# Designing a nanobody against ribosomal protein uL24

Target sequence: MNKIRKGDTVAVMKGKDKGKKGKVLHVMPETGKVLVEGINFVKKHQRKTRQDQQEAGIVQVERPMSAANLMVVCKNCQVPARVGFTVLKDQTKARICKKCNEPF

Starting nanobody: QVQLQESGGGLVQAGGSLRLSCAASGSIASKSTMGWYRQAPGKQRELLASITSDLRATYADSVKDRFTISRDNAKNTVYLQINSLKPEDTAVYYCNSRYINDYGNLVHYWGQGTQVTVSS

A model of the two together, with the target as the first chain:
Amino acid sequence: MNKIRKGDTVAVMKGKDKGKKGKVLHVMPETGKVLVEGINFVKKHQRKTRQDQQEAGIVQVERPMSAANLMVVCKNCQVPARVGFTVLKDQTKARICKKCNEPF
Amino acid sequence: QVQLQESGGGLVQAGGSLRLSCAASGSIASKSTMGWYRQAPGKQRELLASITSDLRATYADSVKDRFTISRDNAKNTVYLQINSLKPEDTAVYYCNSRYINDYGNLVHYWGQGTQVTVSS
Repeated sequence: MNKIRKGDTVAVMKGKDKGKKGKVLHVMPETGKVLVEGINFVKKHQRKTRQDQQEAGIVQVERPMSAANLMVVCKNCQVPARVGFTVLKDQTKARICKKCNEPF
Repeated sequence: QVQLQESGGGLVQAGGSLRLSCAASGSIASKSTMGWYRQAPGKQRELLASITSDLRATYADSVKDRFTISRDNAKNTVYLQINSLKPEDTAVYYCNSRYINDYGNLVHYWGQGTQVTVSS
């Protein structure tokens, strides 16, 4: 069961983007990385000339970052909180906010 | 690679309508999420609407009652119908294509923009 899921709002807890928040666009469980909208901008070079830039705009790239540097923002508490799990009556697992004990 | 060409901007009186078009070309255009942004002088670029390749649309709250995004996948063209225009809608309107590549990076392509000017 993944702690961070597509559609979550997450806060960056360390690194150059510390303190920023963004929406999770993609989760990569094999590498432990998460693509977060608006976070981890880098410039990607595709060539040495201006060919790609003559007719279209500037290419901007956002890279996935380590899930270890992120915390899910609880929509009930409105703060970053640790993710716990509970078993519901139908035997499925649900994520809970460890701060307020409400479902995410 | 994605190349984007906006059209359909112009001068219009308040209360009027325009239909913006963005023709997309390139090897991944049909798989990209397409969007419309605008930027007024002195302001930050803001997202207005986006539409996925399977035609799911999302709108900013500020425009959801007046703007409609649509997409023709056969032509790789996205449209923005902008109705009930107000002078505060005056801005350069940009087409955006975004795609998560094989490395997991979110890659954005931008058009050059088309000017919309709304006179009172």

The target is uL24, a protein of the bacterial large ribosomal subunit. The site combines strand residues (Leu25, His26, Met28, Leu35 and Ile58 through Glu62) with loop residues such as Glu37, Gln46, Arg47, Thr49, Arg63 and Pro64. Both chains are numbered sequentially, so nanobody positions are not Kabat or IMGT numbers.

All structures and binding effects here are inferred by computation, not observed. Each design is built on, and compared with, the best so far, which I call the parent sequence.

## The middle of CDR3

The first design puts leucine in place of Tyr103 and glutamate in place of Leu106, both in the binder's CDR3 loop. The starting nanobody has no reliable pose, so neither old residue has known partners. The calculation suggests poorer binding. The variant has no convincing pose either, leaving no contacts to explain the decline.

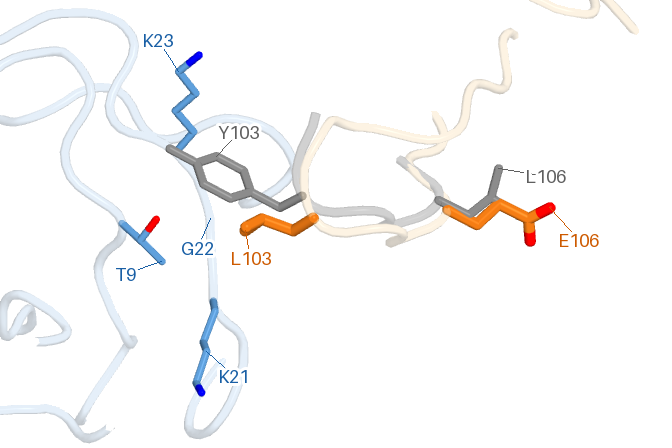
Leu103 and Glu106 near target Thr9, Lys21 and Lys23, with the old binder overlaid on the new pose (old side chains gray, new ones orange, target blue). These views use one predicted model apiece and draw its polar contacts as dashes; the description keeps to bonds found in a majority of the models.

Next come proline in place of Gly104 and tyrosine in place of Asn105, again with no known contacts to lose. Here's my read on the prediction: probably a gain in affinity. A defined pose appears, with Pro104 against target His26, Met28 and Pro64, and Tyr105 against target Val61, Arg63 and Pro64. Proline may stiffen the loop while tyrosine adds a broad packing face, though their shares can't be separated. This becomes the parent sequence.

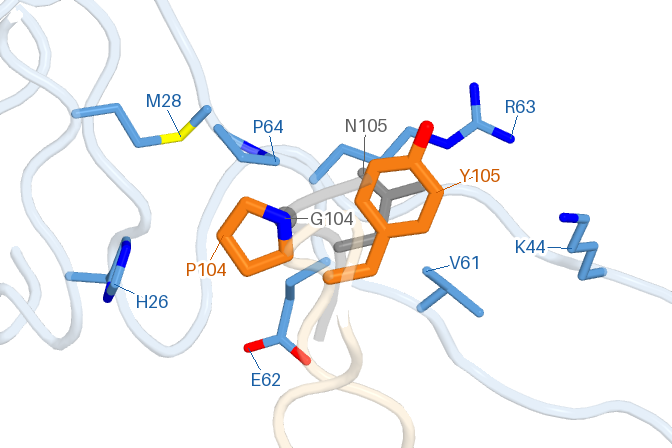
Pro104 and Tyr105 with target His26, Met28, Val61, Arg63 and Pro64.

## Around target Leu25, Leu35 and Pro64

Binder Leu106 now rests on target Leu25, Leu35, Glu37 and Glu62, and forms a backbone-to-backbone hydrogen bond with Glu62. With lysine in place of Leu106, the predicted outcome is a steep decline. The pose becomes uncertain. Despite the nearby glutamates, a charged group probably sits badly against two leucines.

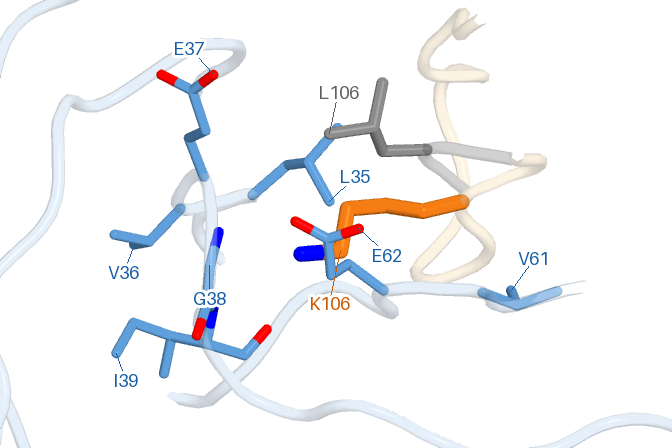
Lysine in place of Leu106, overlaid on the earlier pose, near target Leu35, Glu37 and Glu62.

Glycine in place of Leu106 removes the side chain touching those four target residues. Modelling suggests much poorer binding, and no dependable pose remains. Glycine can still make backbone hydrogen bonds, so the likely costs are lost nonpolar packing and a floppier loop.

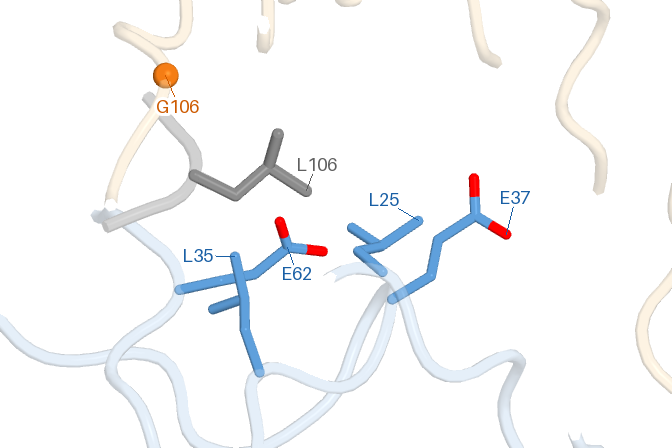
Glycine in place of Leu106, with target Leu25, Leu35, Glu37 and Glu62.

Now take alanine in place of Pro104 and methionine in place of Leu106, the residues covering target Met28 and Leu35 respectively. I read the prediction as a probable loss in affinity. The binder has no clear placement. Both newcomers are nonpolar, so shape or rigidity may matter too, but neither can be blamed individually.

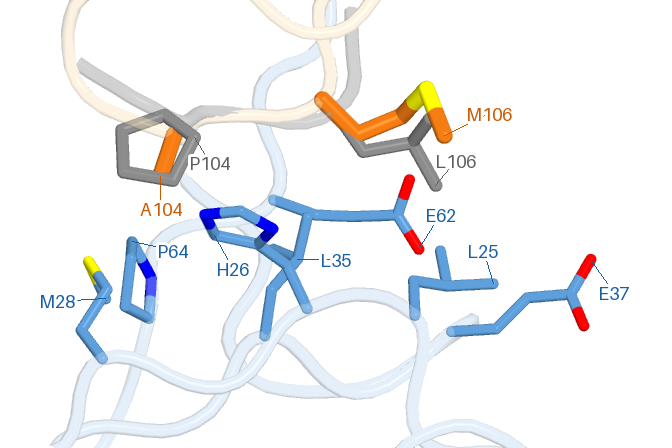
Ala104 and Met106 with target Leu25, His26, Met28, Leu35 and Pro64.

## Along the target strand at Gln60 and Glu62

Binder His108 pairs its backbone with target Gln60, lies against that residue, and hydrogen-bonds to Glu62. One replacement is made: glutamine in place of His108. The computed outcome is a large improvement.

Gln108 keeps both hydrogen bonds, though not the packing on Gln60. The new contacts are at the binder's N-terminus: the Val2 backbone bonds to target Gln46, while Gln3 bonds to the backbone of target Arg47 and touches Thr49. Perhaps the flexible amide lets the nanobody settle at an angle that brings this second patch into reach. The parent sequence now carries Pro104, Tyr105 and Gln108.

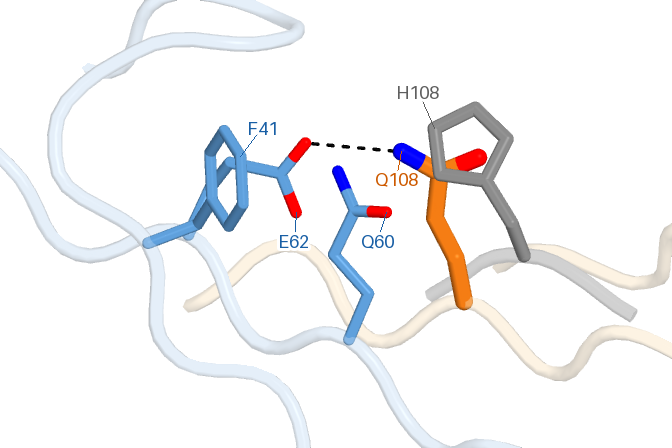
Glutamine in place of His108, with target Phe41, Gln60 and Glu62.

## Across CDR3, from Arg98 to Tyr109

The next design has aspartate in place of Ile100, which touches target Leu25 and Leu35, and isoleucine in place of Tyr105, which covers target Val61, Arg63 and Pro64. The calculation points to far weaker binding, without a trustworthy pose. A carboxylate against leucines and the loss of a flat ring are both plausible causes.

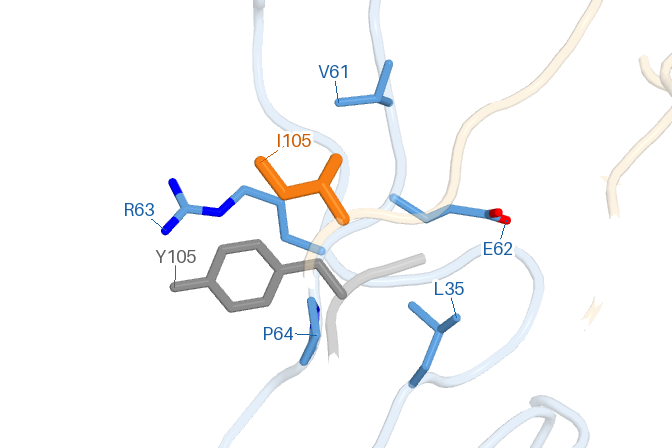
Isoleucine in place of Tyr105, with target Val61, Arg63 and Pro64.

Binder Arg98 forms a salt bridge with target Glu37, and binder Tyr109 lies against target Gln46 and Val59. My read on asparagine in place of Arg98 plus phenylalanine in place of Tyr109: a large predicted loss in affinity. The model can't place this variant with confidence. I suspect the missing positive charge, but the missing hydroxyl could also contribute.

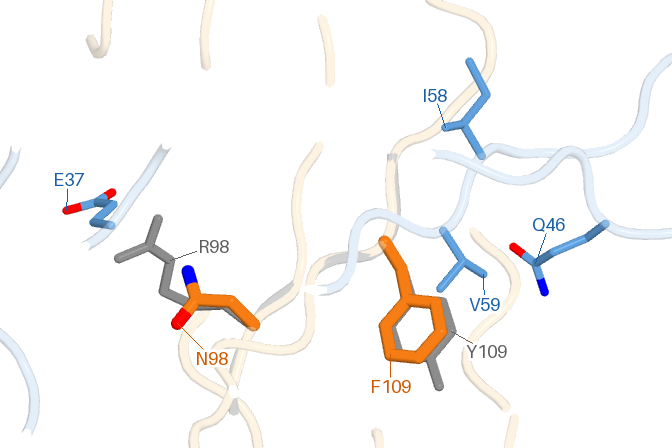
Asn98 and Phe109, overlaid on the earlier pose, near target Glu37, Gln46 and Val59.

Two more replacements go in together: glycine in place of Tyr105, the ring over target Val61 to Pro64, and asparagine in place of Gln108, the partner of target Gln60 and Glu62. The expected outcome is a sharp decline. No firm pose emerges, and either the absent ring or the shorter amide could be responsible.

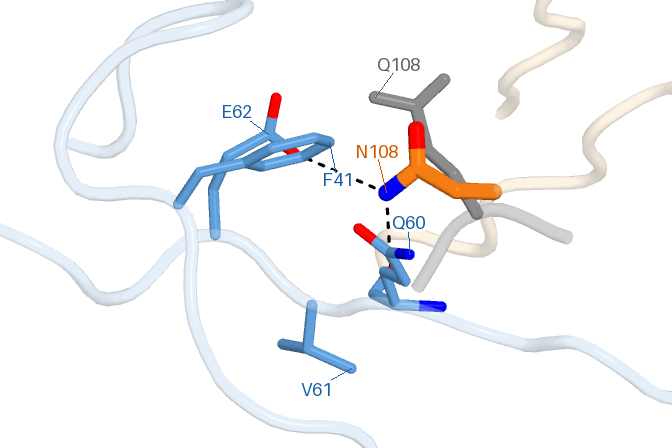
Asparagine in place of Gln108, with target Phe41, Gln60 and Glu62.

Then there is isoleucine in place of Leu106, on the target's leucine pair, with glutamine in place of Tyr109, beside target Gln46 and Val59. Modelling indicates much poorer binding, and the pose is again unresolved. Isoleucine branches closer to the backbone and glutamine lacks an aromatic face, so both may disturb packing.

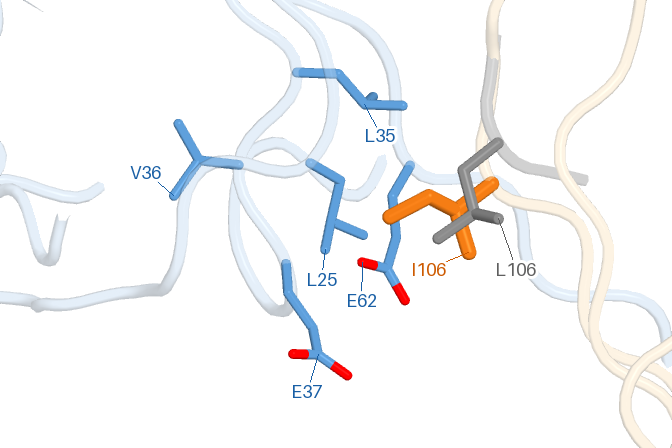
Isoleucine in place of Leu106, with target Leu25, Leu35, Glu37 and Glu62.

## Binder positions 104 to 108 and their partners

Glutamate in place of Pro104 alters only the residue touching target His26, Met28 and Pro64. My reading of the model is that affinity probably falls a long way. There is no reliable pose. Glutamate gives up proline's backbone constraint and brings charge to a largely nonpolar patch, and either could hurt.

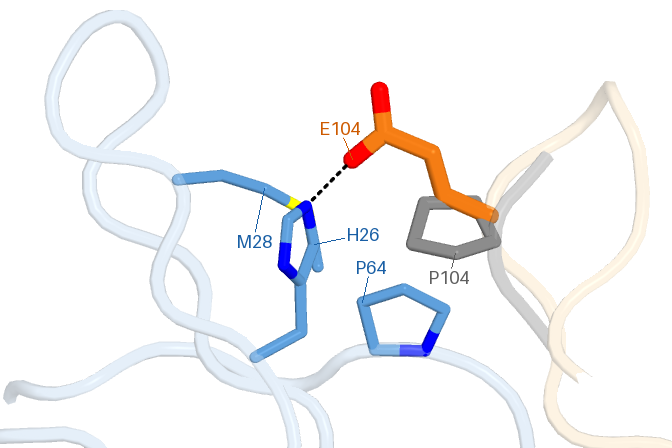
Glutamate in place of Pro104, with target His26, Met28 and Pro64.

Another design puts asparagine in place of both Tyr105, which spans target Val61, Arg63 and Pro64, and Gln108, which bonds to target Gln60 and Glu62. The predicted result is a large decline. Asn105 reaches Val61 and Arg63 but misses Pro64. Asn108 keeps the hydrogen bonds and adds contact with Gln60, yet binder Val2 and Gln3 lose their hold on target Gln46, Arg47 and Thr49. Intact local bonds apparently don't guarantee the wider fit.

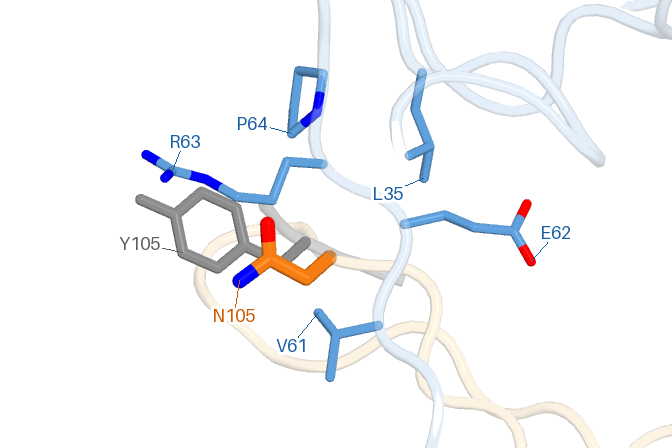
Asparagine in place of Tyr105, with target Val61, Arg63 and Pro64.

Glycine in place of Tyr105 now appears alone, taking the ring off target Val61, Arg63 and Pro64. The calculation suggests far poorer binding, with no settled pose. This replacement could therefore account for the earlier glycine and asparagine result by itself, probably through lost packing and added flexibility.

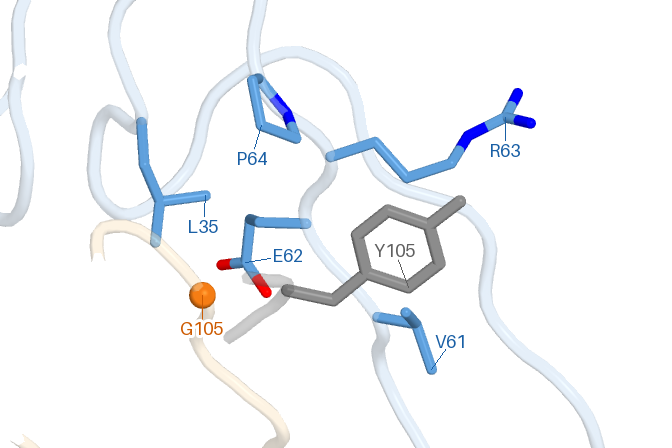
Glycine in place of Tyr105, overlaid on the earlier pose, near target Val61, Arg63 and Pro64.

Consider isoleucine in place of Leu106, whose contacts include target Leu25, Leu35 and Glu37, with histidine in place of Gln108, opposite target Gln60 and Glu62. Here's my read: the predicted affinity drops substantially. Ile106 keeps most contacts, including the backbone bond, but loses Glu37. His108 bonds to and packs against both its partners, while the N-terminal contacts with Gln46, Arg47 and Thr49 disappear. Histidine already compared poorly with glutamine here, so this says little about isoleucine.

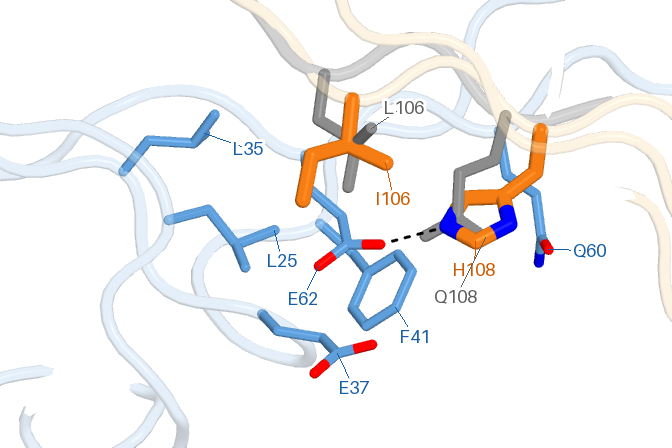
Ile106 and His108 with target Leu25, Leu35, Gln60 and Glu62.

A single replacement follows: phenylalanine in place of Tyr105, removing the hydroxyl from the ring on target Val61, Arg63 and Pro64. The computed outcome is essentially no change. Phe105 touches all three, and binder Arg98 loses its packing on target Glu37 but retains the salt bridge. The ring seems to do the work. The parent sequence keeps tyrosine.

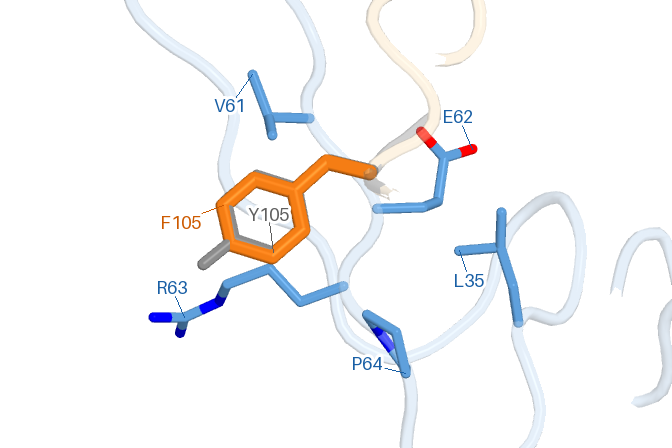
Phenylalanine in place of Tyr105, with target Val61, Arg63 and Pro64.

Tryptophan in place of Tyr105 offers those same three target residues a larger ring system. Modelling suggests much weaker binding. Trp105 touches Val61 and Arg63 but not Pro64, and binder Gln3 loses target Arg47 and Thr49. The extra bulk may shift the nanobody, so being aromatic seems insufficient.

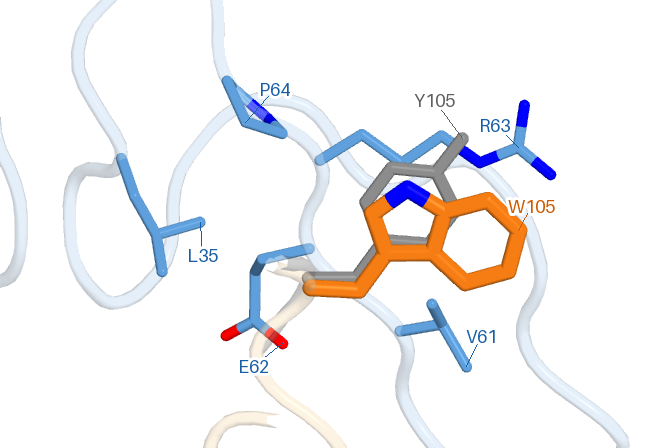
Tryptophan in place of Tyr105, with target Val61, Arg63 and Pro64.

Glutamine in place of Pro104 presents a neutral, polar side chain to target His26, Met28 and Pro64. My take on the prediction: probably a large loss in affinity. Gln104 hydrogen-bonds to His26 and touches Met28, and binder Val107 gains contact with target Val61. However, the Pro64 contact goes, as do those of binder Gln3 with Arg47 and Thr49. Since a neutral residue also fares badly, charge is unlikely to be the whole story for glutamate. Proline's compact, rigid ring is the likelier common factor.

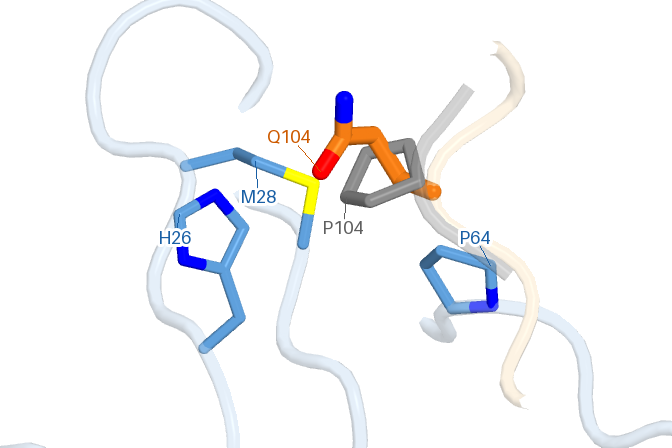
Glutamine in place of Pro104, with target His26, Met28 and Pro64.

## What uL24 wants from a binder

The best design overall: QVQLQESGGGLVQAGGSLRLSCAASGSIASKSTMGWYRQAPGKQRELLASITSDLRATYADSVKDRFTISRDNAKNTVYLQINSLKPEDTAVYYCNSRYINDYPYLVQYWGQGTQVTVSS

It carries Pro104, Tyr105 and Gln108 and is predicted to bind far better than the start, although confidence in the modelled interface is only moderate.

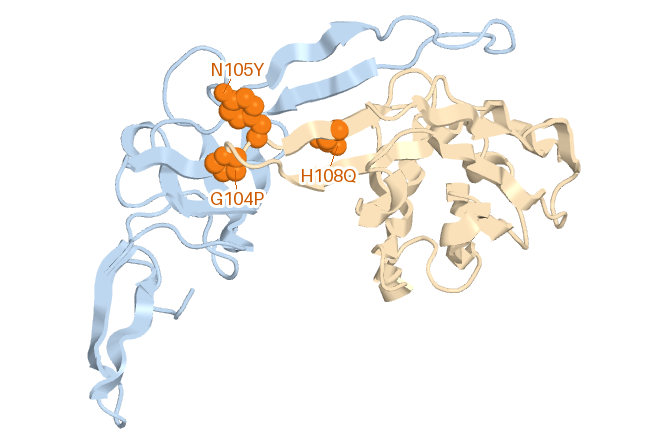
The final complex, with the target pale blue, the binder pale orange and the changed side chains as orange spheres.

The predictions favor a CDR3 that runs along the target strand, with backbone hydrogen bonds from binder Leu106, Gln108 and framework Trp110 to target Glu62, Gln60 and Ile58 respectively. Around that spine, they favor proline at 104 and tyrosine or phenylalanine at 105, both touching target Pro64, and leucine at 106 over target Leu25 and Leu35. Glutamine is preferred at 108, where it coincides with binder Val2 and Gln3 engaging the target loop at Gln46 to Thr49.

Binder Ile100 on the leucine pair, Arg98 at target Glu37 and Tyr109 at target Gln46 and Val59 also look worth keeping, though each is replaced only alongside another residue. The predictions argue against glutamate or glutamine at 104, glycine or tryptophan at 105, lysine or glycine at 106, and any local gain that costs the N-terminal contacts.